Mutations in a minibinder against the Bet V I allergen

The target is the Bet V I allergen from Sordariomycetes, possibly a single domain of the protein.

Target sequence: MDKEKTHEVVRVIDAPVSEVWAIISAFGSERLWFPGVVKSSLDGFGIGAVRTLTFDNGTVVHERLEVADPQTHTIRYLILDGVPNTTNPRGTLRPNGIEGDKTEFSWSGASDWTDPSFKPVLAGILDEMFKGCMDAVAQKLK

Starting binder sequence: GKFDFGFTEEQSYDELIQIAIDVYEISEEYGDDELSNKVFKLIVKFNKRYAIIEEEKLEELREELYDEVEEVIEELEERHG

Here is the predicted structure of the unmutated complex.
């Protein structure tokens, strides 16, 4: 249960959940699918490993893997660099297999101490980013 | 060869995946859908195993990946080198 959910996007992807999971759970492989990422790497193995994402605008983000559960297809990560006006900002990805070899893919962001006046702005940014990433995953798996 | 991936025997699983992605991206730039699809499927195949692998078996998986990455590098050089 997320403490203060900022935003969540749910989309159906026309691909089996095992393939969606293989892409999103492979920390370090984000160059393959994450729009704007030009370098990606992983330091460590399993829970506690930290991915580094370098974006085409020069921004560098470090995220620590907290949950990687292949039974529920749940990924949760902590954004180590922080997000303005928040404490302990986290993302959670959860693809779920549905009929027809399709995936219902949920991605949410949550944090503590979000300034209420800035919450809609962050939600809008997450909405665009999550949808863009989900479209990219769907395109790669066509 | 025309392409320099820095491919060595000492590369970690993650580093090998980065090289595979490099091969994938170059294949896309050449419009070589056959090779790009092959490399994409290779990456997905290994990442499916990686997602559930025990740490003590990671070196065996890395060795298998090494061989397949070497093969797609050779194929890229043969077709576009």

All structures and effects reported here come from computational prediction, not from measurement.

(1) With K48R/E55M, predicted binding is sharply reduced relative to the starting binder, the first incumbent. Binder K48, in helix 2, lies against target E19 and A22, while binder E55, in helix 3, touches target F45. The candidate cannot be placed reliably on the target, so its new contacts are unknown, and the loss cannot be assigned to either mutation.

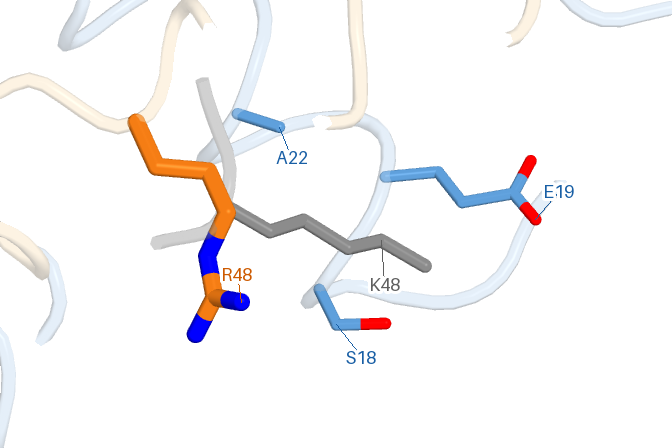
K48R overlaid on the incumbent's pose near target S18, E19 and A22, with the old side chain gray, the new one orange and target residues blue. These views use one predicted model apiece and draw its polar contacts as dashes; only those that persist from model to model count as bonds in the text.

(2) I43L ranks far worse than the incumbent. Binder I43, in helix 2, makes a hydrophobic contact with target L32, and the leucine version yields no dependable model of the complex. The two side chains are equal in size but branch at different carbons, which suggests that shape matters here as well as hydrophobicity.

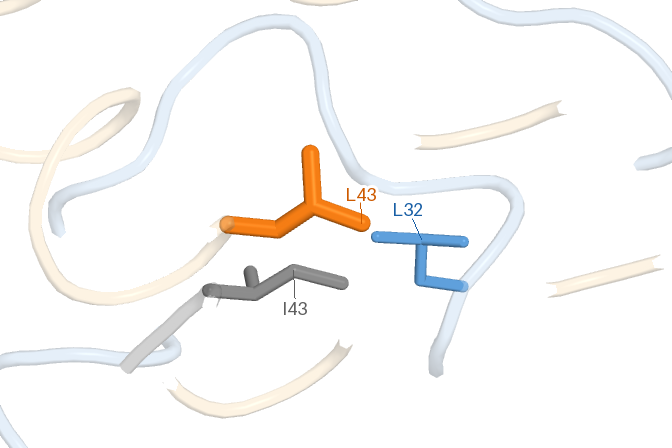
I43L shown with target L32.

(3) Q18E is computed to be highly unfavorable. Binder Q18, in helix 1, hydrogen bonds to the backbone of target G28 and S40 and also to target R31. The glutamate candidate has no trustworthy bound arrangement. Glutamine can both donate and accept hydrogen bonds, whereas a charged glutamate side chain only accepts, so a lost donor may outweigh any attraction to the arginine.

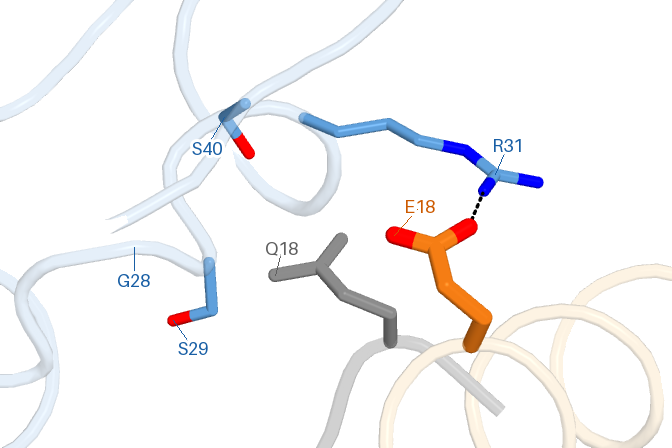
Q18E among target G28, S29, R31 and S40.

(4) The K48Y candidate is expected to be a much weaker binder. A rigid aromatic ring replaces the flexible, positive binder side chain beside target E19 and A22, and the position of the binder becomes uncertain. Lysine may suit this spot through its slim shape and its charge near E19, although the arginine in candidate 1, paired with another mutation, keeps that charge and also fares badly.

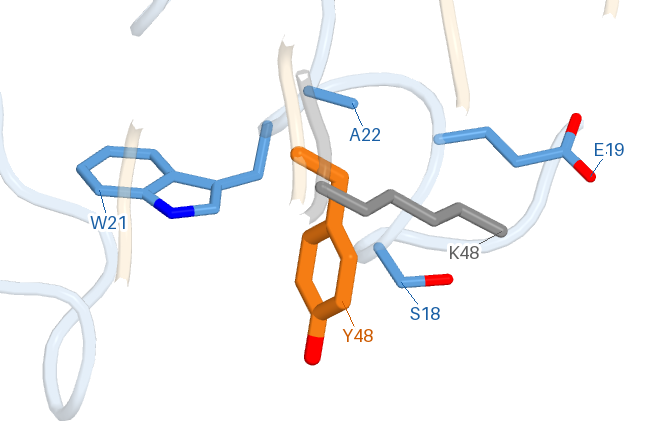
K48Y overlaid on the incumbent's pose near target S18, E19, W21 and A22.

(5) I53R greatly reduces predicted binding. Binder I53 sits in the loop after helix 2 and rests against target F45. Arginine still reaches that ring, but binder D14 loses its hydrogen bond to the backbone of target L42, and binder K48 and E55 lose contact with target E19 and F45, respectively. A long, charged side chain appears to fit less well here than a compact hydrophobic one.

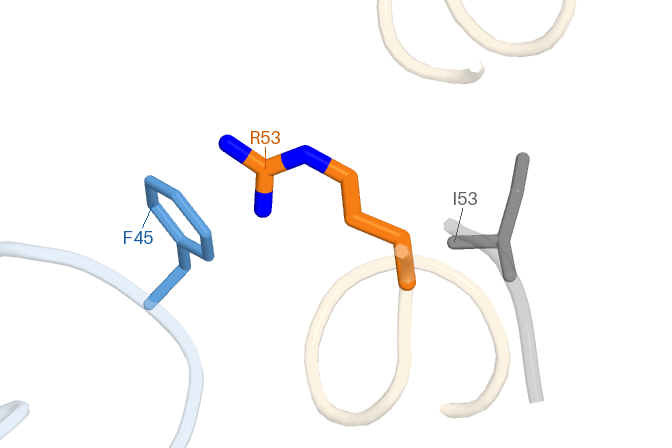
I53R beside target F45.

(6) I21P ranks worse. Binder I21, in helix 1, lies against target S29 and R31, and proline retains only the S29 contact. The binder shifts, gaining contacts with target F45, I23 and A22 but losing hydrogen bonds from binder D14 to target L42 and from binder Q18 to target G28 and R31. Proline lacks a backbone NH and may distort the helix that carries these bonding residues.

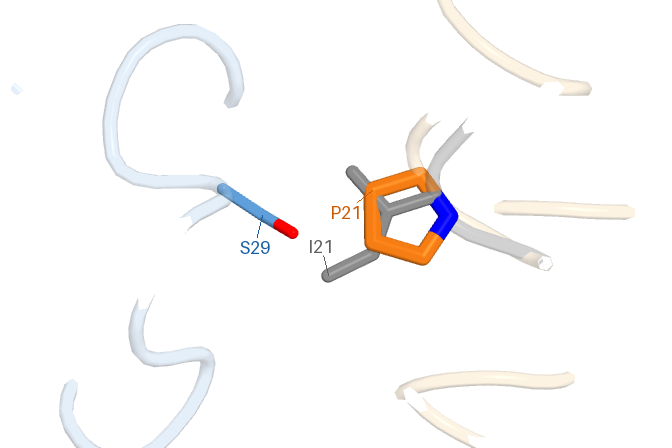
I21P near target S29, with the old binder superimposed on the new pose.

(7) D14T/I53V leaves predicted binding essentially unchanged, and the incumbent stays. In binder helix 1, threonine keeps the contact of D14 with target L42 but not its hydrogen bond to that residue's backbone. Valine, branched and hydrophobic like isoleucine, still meets target F45. The hydrogen bond therefore seems dispensable, unless the two mutations offset each other.

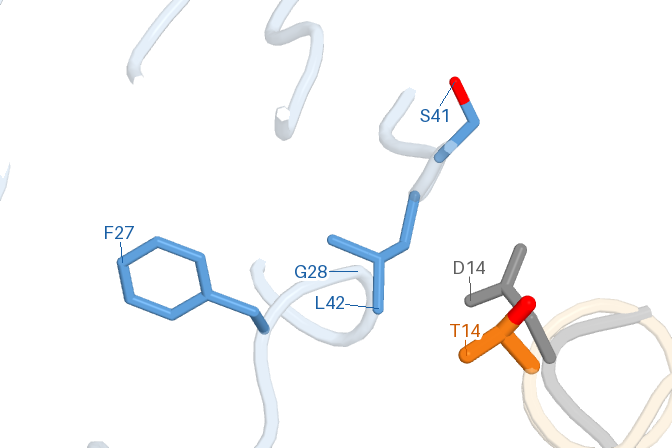
D14T with target F27, G28, S41 and L42.

(8) Y50L is computed to be unfavorable. Binder Y50, in helix 2, rests against target F45. Leucine touches both F45 and L42 of the target and forms a backbone-to-backbone hydrogen bond with target G46, while the binder moves and gains contacts with target I23, A22 and A26. However, the same hydrogen bonds of binder D14 and Q18 are lost as in candidate 6. The aromatic ring may help hold the orientation that helix 1 needs.

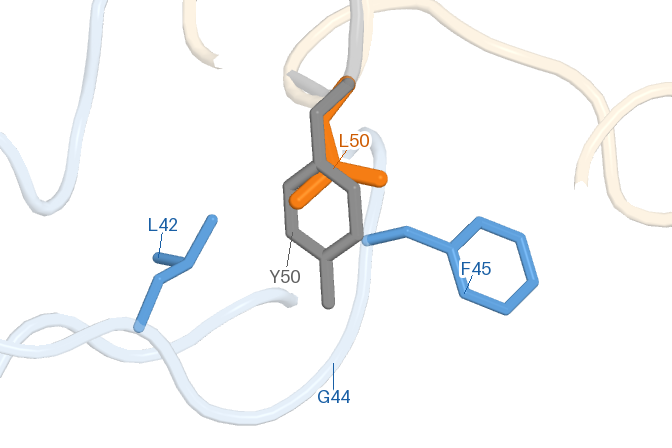
Y50L near target L42, G44 and F45, with the old binder superimposed on the new pose.

(9) For I21D/D22Q, predicted binding falls steeply. The new aspartate at binder position 21 forms a salt bridge with target R31, replacing the contacts of isoleucine with target S29 and R31. Binder D22 had its own salt bridge to R31, whereas glutamine there makes no lasting contact. The binder moves, and its D14 and Q18 again lose hydrogen bonds. Relocating the negative charge apparently does not make up for what the original pair provides.

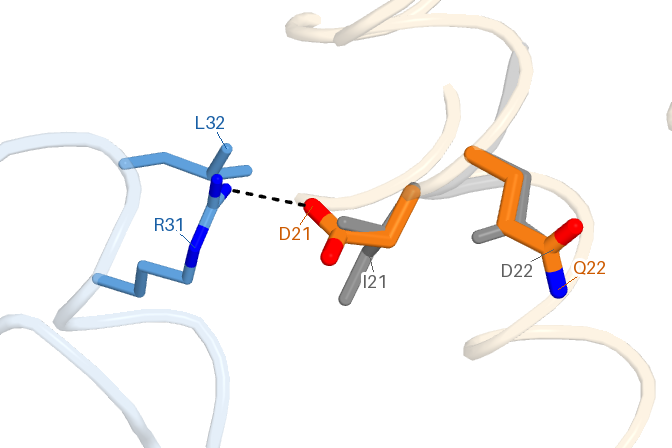
I21D/D22Q near target R31 and L32, with the old binder superimposed on the new pose.

(10) D14W ranks far below the incumbent. Tryptophan spreads across target F27, G28 and L42 but gives up the aspartate's hydrogen bond to the L42 backbone. Binder Q18 also loses its backbone hydrogen bond to target R31, and binder I52 leaves target P70. Since threonine drops the same L42 bond without evident cost in candidate 7, bulk is the likelier problem.

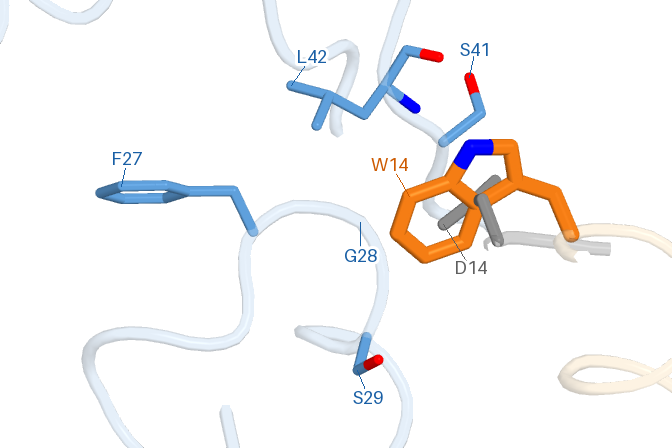
D14W among target F27, G28, S29, S41 and L42.

(11) D14F/N47H is expected to give a weaker binder. Phenylalanine touches target L42 without a hydrogen bond. In binder helix 2, histidine extends the contact of N47 with target A26 to A22 and S29, and hydrogen bonds to S29. Meanwhile, binder Q18 loses its bond to target S40, and binder I21 and Y24 separate from target S29 and L32, respectively. The result is consistent with crowding at position 14, but either mutation could be responsible.

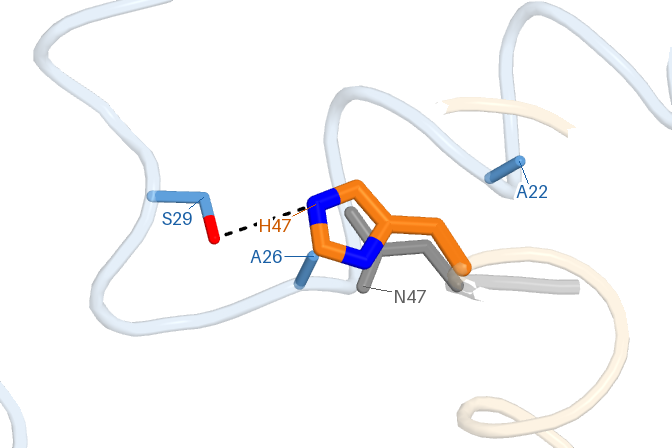
N47H with target A22, A26 and S29.

(12) With D14N/A51Q, predicted binding is improved, and this candidate becomes the incumbent. Asparagine only grazes target F27, G28 and S40 to L42, without the former backbone hydrogen bond. In binder helix 2, A51 scarcely reached target W21 and S25, whereas the longer glutamine lies against W21 and hydrogen bonds to S25. Binder K48 no longer packs against target E19, nor binder I52 against target P70. The added reach at position 51 is a plausible source of the gain, though neither mutation is tested alone.

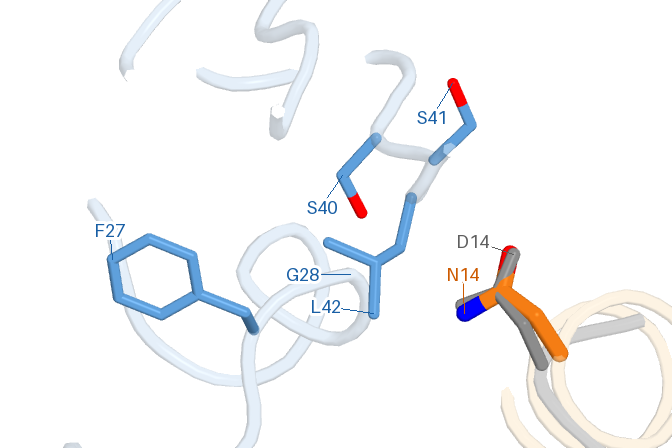
D14N with target F27, G28, S40, S41 and L42.

(13) I21A/Y24F ranks far worse than the new incumbent. In that design, binder I21 touches target S29, R31 and L32, of which alanine keeps only R31. Phenylalanine preserves the contact of binder Y24, in helix 1, with target L32, but lacks the hydroxyl for a hydrogen bond to target K140. Binder F40 also loses target L141, and binder K48 loses a salt bridge to target E19. New contacts with target L42, A22 and G44 do not compensate. Both trimmed side chains may contribute to the loss.

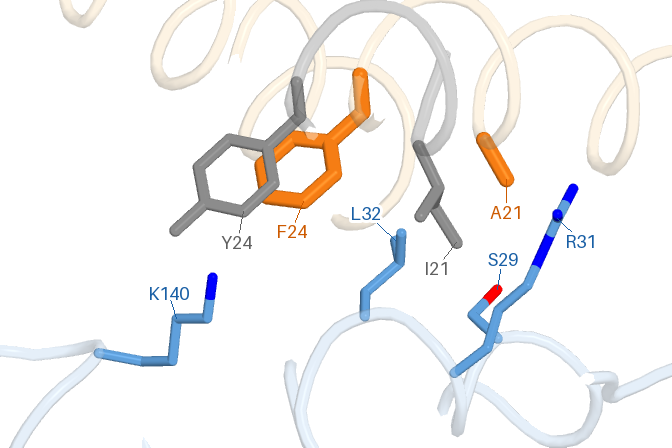
I21A/Y24F with target S29, R31, L32 and K140.

(14) E25R/I53E is computed to be strongly unfavorable. Binder E25, in helix 1, forms a salt bridge with target R31. Arginine instead hydrogen bonds to the R31 backbone and brings two positive charges close together. Glutamate at binder position 53 has no persistent target contact, and binder E55 also leaves target F45. Charge repulsion and poorer coverage of F45 could each outweigh a new salt bridge between binder E28 and target K140.

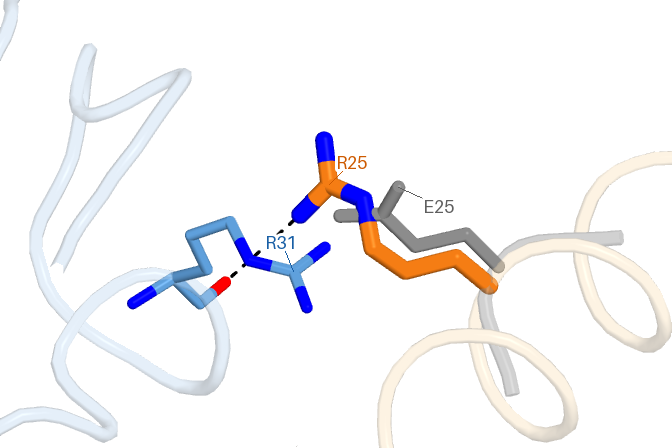
E25R beside target R31.

(15) S12N improves predicted binding and joins D14N/A51Q in the incumbent. Binder position 12 lies in a loop, and neither serine nor asparagine there contacts the target consistently. Nearby, binder N14 now settles against target L42. An indirect effect on the start of helix 1 is possible, but the contacts do not establish a cause.

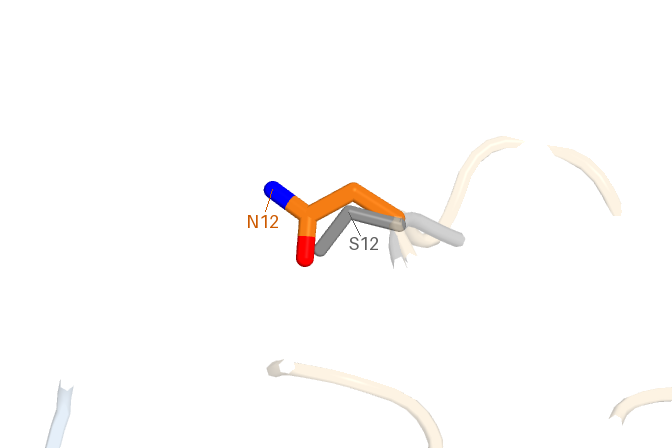
S12N, with no target residue near enough to be shown.

(16) Q18H/E71D ranks worse than this incumbent. Histidine keeps the hydrogen bonds of binder Q18 to the backbone of target G28 and S40, and lies against S40 and R31. It still hydrogen bonds to R31, but the backbone bond to that residue is gone. Binder N14 and I21 lose target L42 and S29, respectively. Binder position 71, in helix 3, has no regular target contact with either side chain, so an imperfect fit of the ring is the likelier, though unproven, cause.

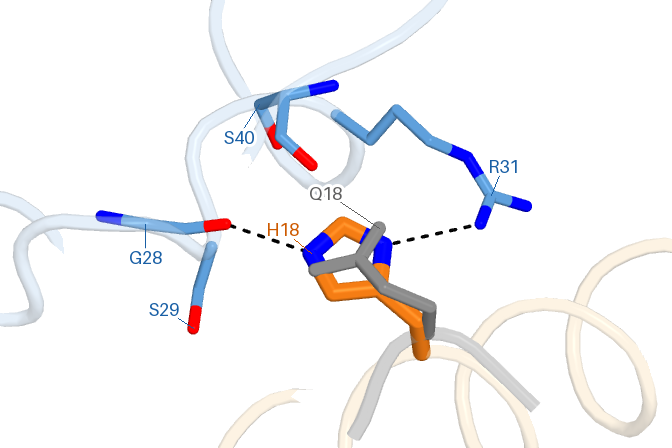
Q18H among target G28, S29, R31 and S40.

(17) I43L/N47F is expected to be a much weaker binder. Leucine still touches target L32. Phenylalanine contacts target A22 and A26 but cannot make the hydrogen bond to target S29 that binder N47 forms in the incumbent. The binder shifts, gaining contacts with target S18, E19 and L32, while binder N14 leaves target L42 and binder Q18 loses bonds to target G28 and R31. Because I43L is highly unfavorable alone in candidate 2, the effect of N47F remains unclear.

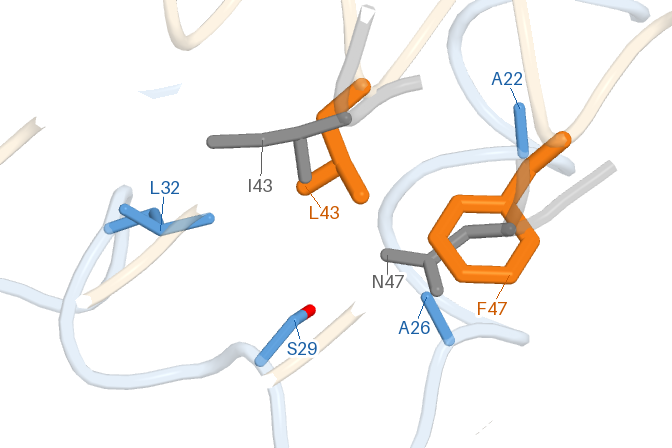
I43L/N47F with target A22, A26, S29 and L32.

The best design is candidate 15, which carries S12N/D14N/A51Q. It ranks far better than the starting binder, and its interface is predicted with confidence.

Final binder sequence: GKFDFGFTEEQNYNELIQIAIDVYEISEEYGDDELSNKVFKLIVKFNKRYQIIEEEKLEELREELYDEVEEVIEELEERHG

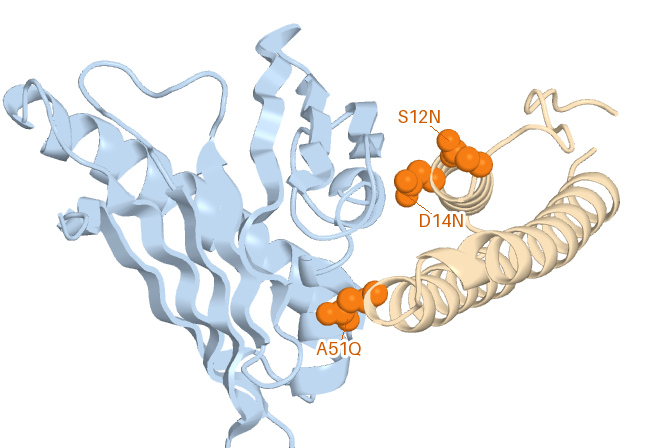
The final complex, with the target pale blue, the binder pale orange and side chains that differ from the start as orange spheres.

Against this target, the predictions favor a binder whose helix 1 engages R31 and the nearby backbone. Glutamine at binder position 18 supplies hydrogen bonds to target G28, S40 and R31, acidic residues at 22 and 25 pair with R31, and isoleucine at 21 lies against S29 and R31. Target L32 is covered by binder Y24, F40 and I43, with Y24 also bonding to target K140. Target F45 is covered by binder Y50, I53, E55 and L58, where the predictions favor an aromatic ring at 50 and a compact hydrophobic residue at 53.

Along helix 2, the favored design has N47 bonding to target S29, K48 against target A22 and Q51 against target W21. It also has a small polar residue at binder position 14 beside target L42, and asparagine at 12, outside the interface.

The predictions argue against glutamate at binder position 18, proline at 21, leucine at 43 or 50, tyrosine at 48, large aromatics at 14 and charge at 53. With evidence from a paired mutation only, they also disfavor a positive charge facing target R31. Extra contacts do not pay off in the candidates that shift the binder and break the hydrogen bonds of its Q18.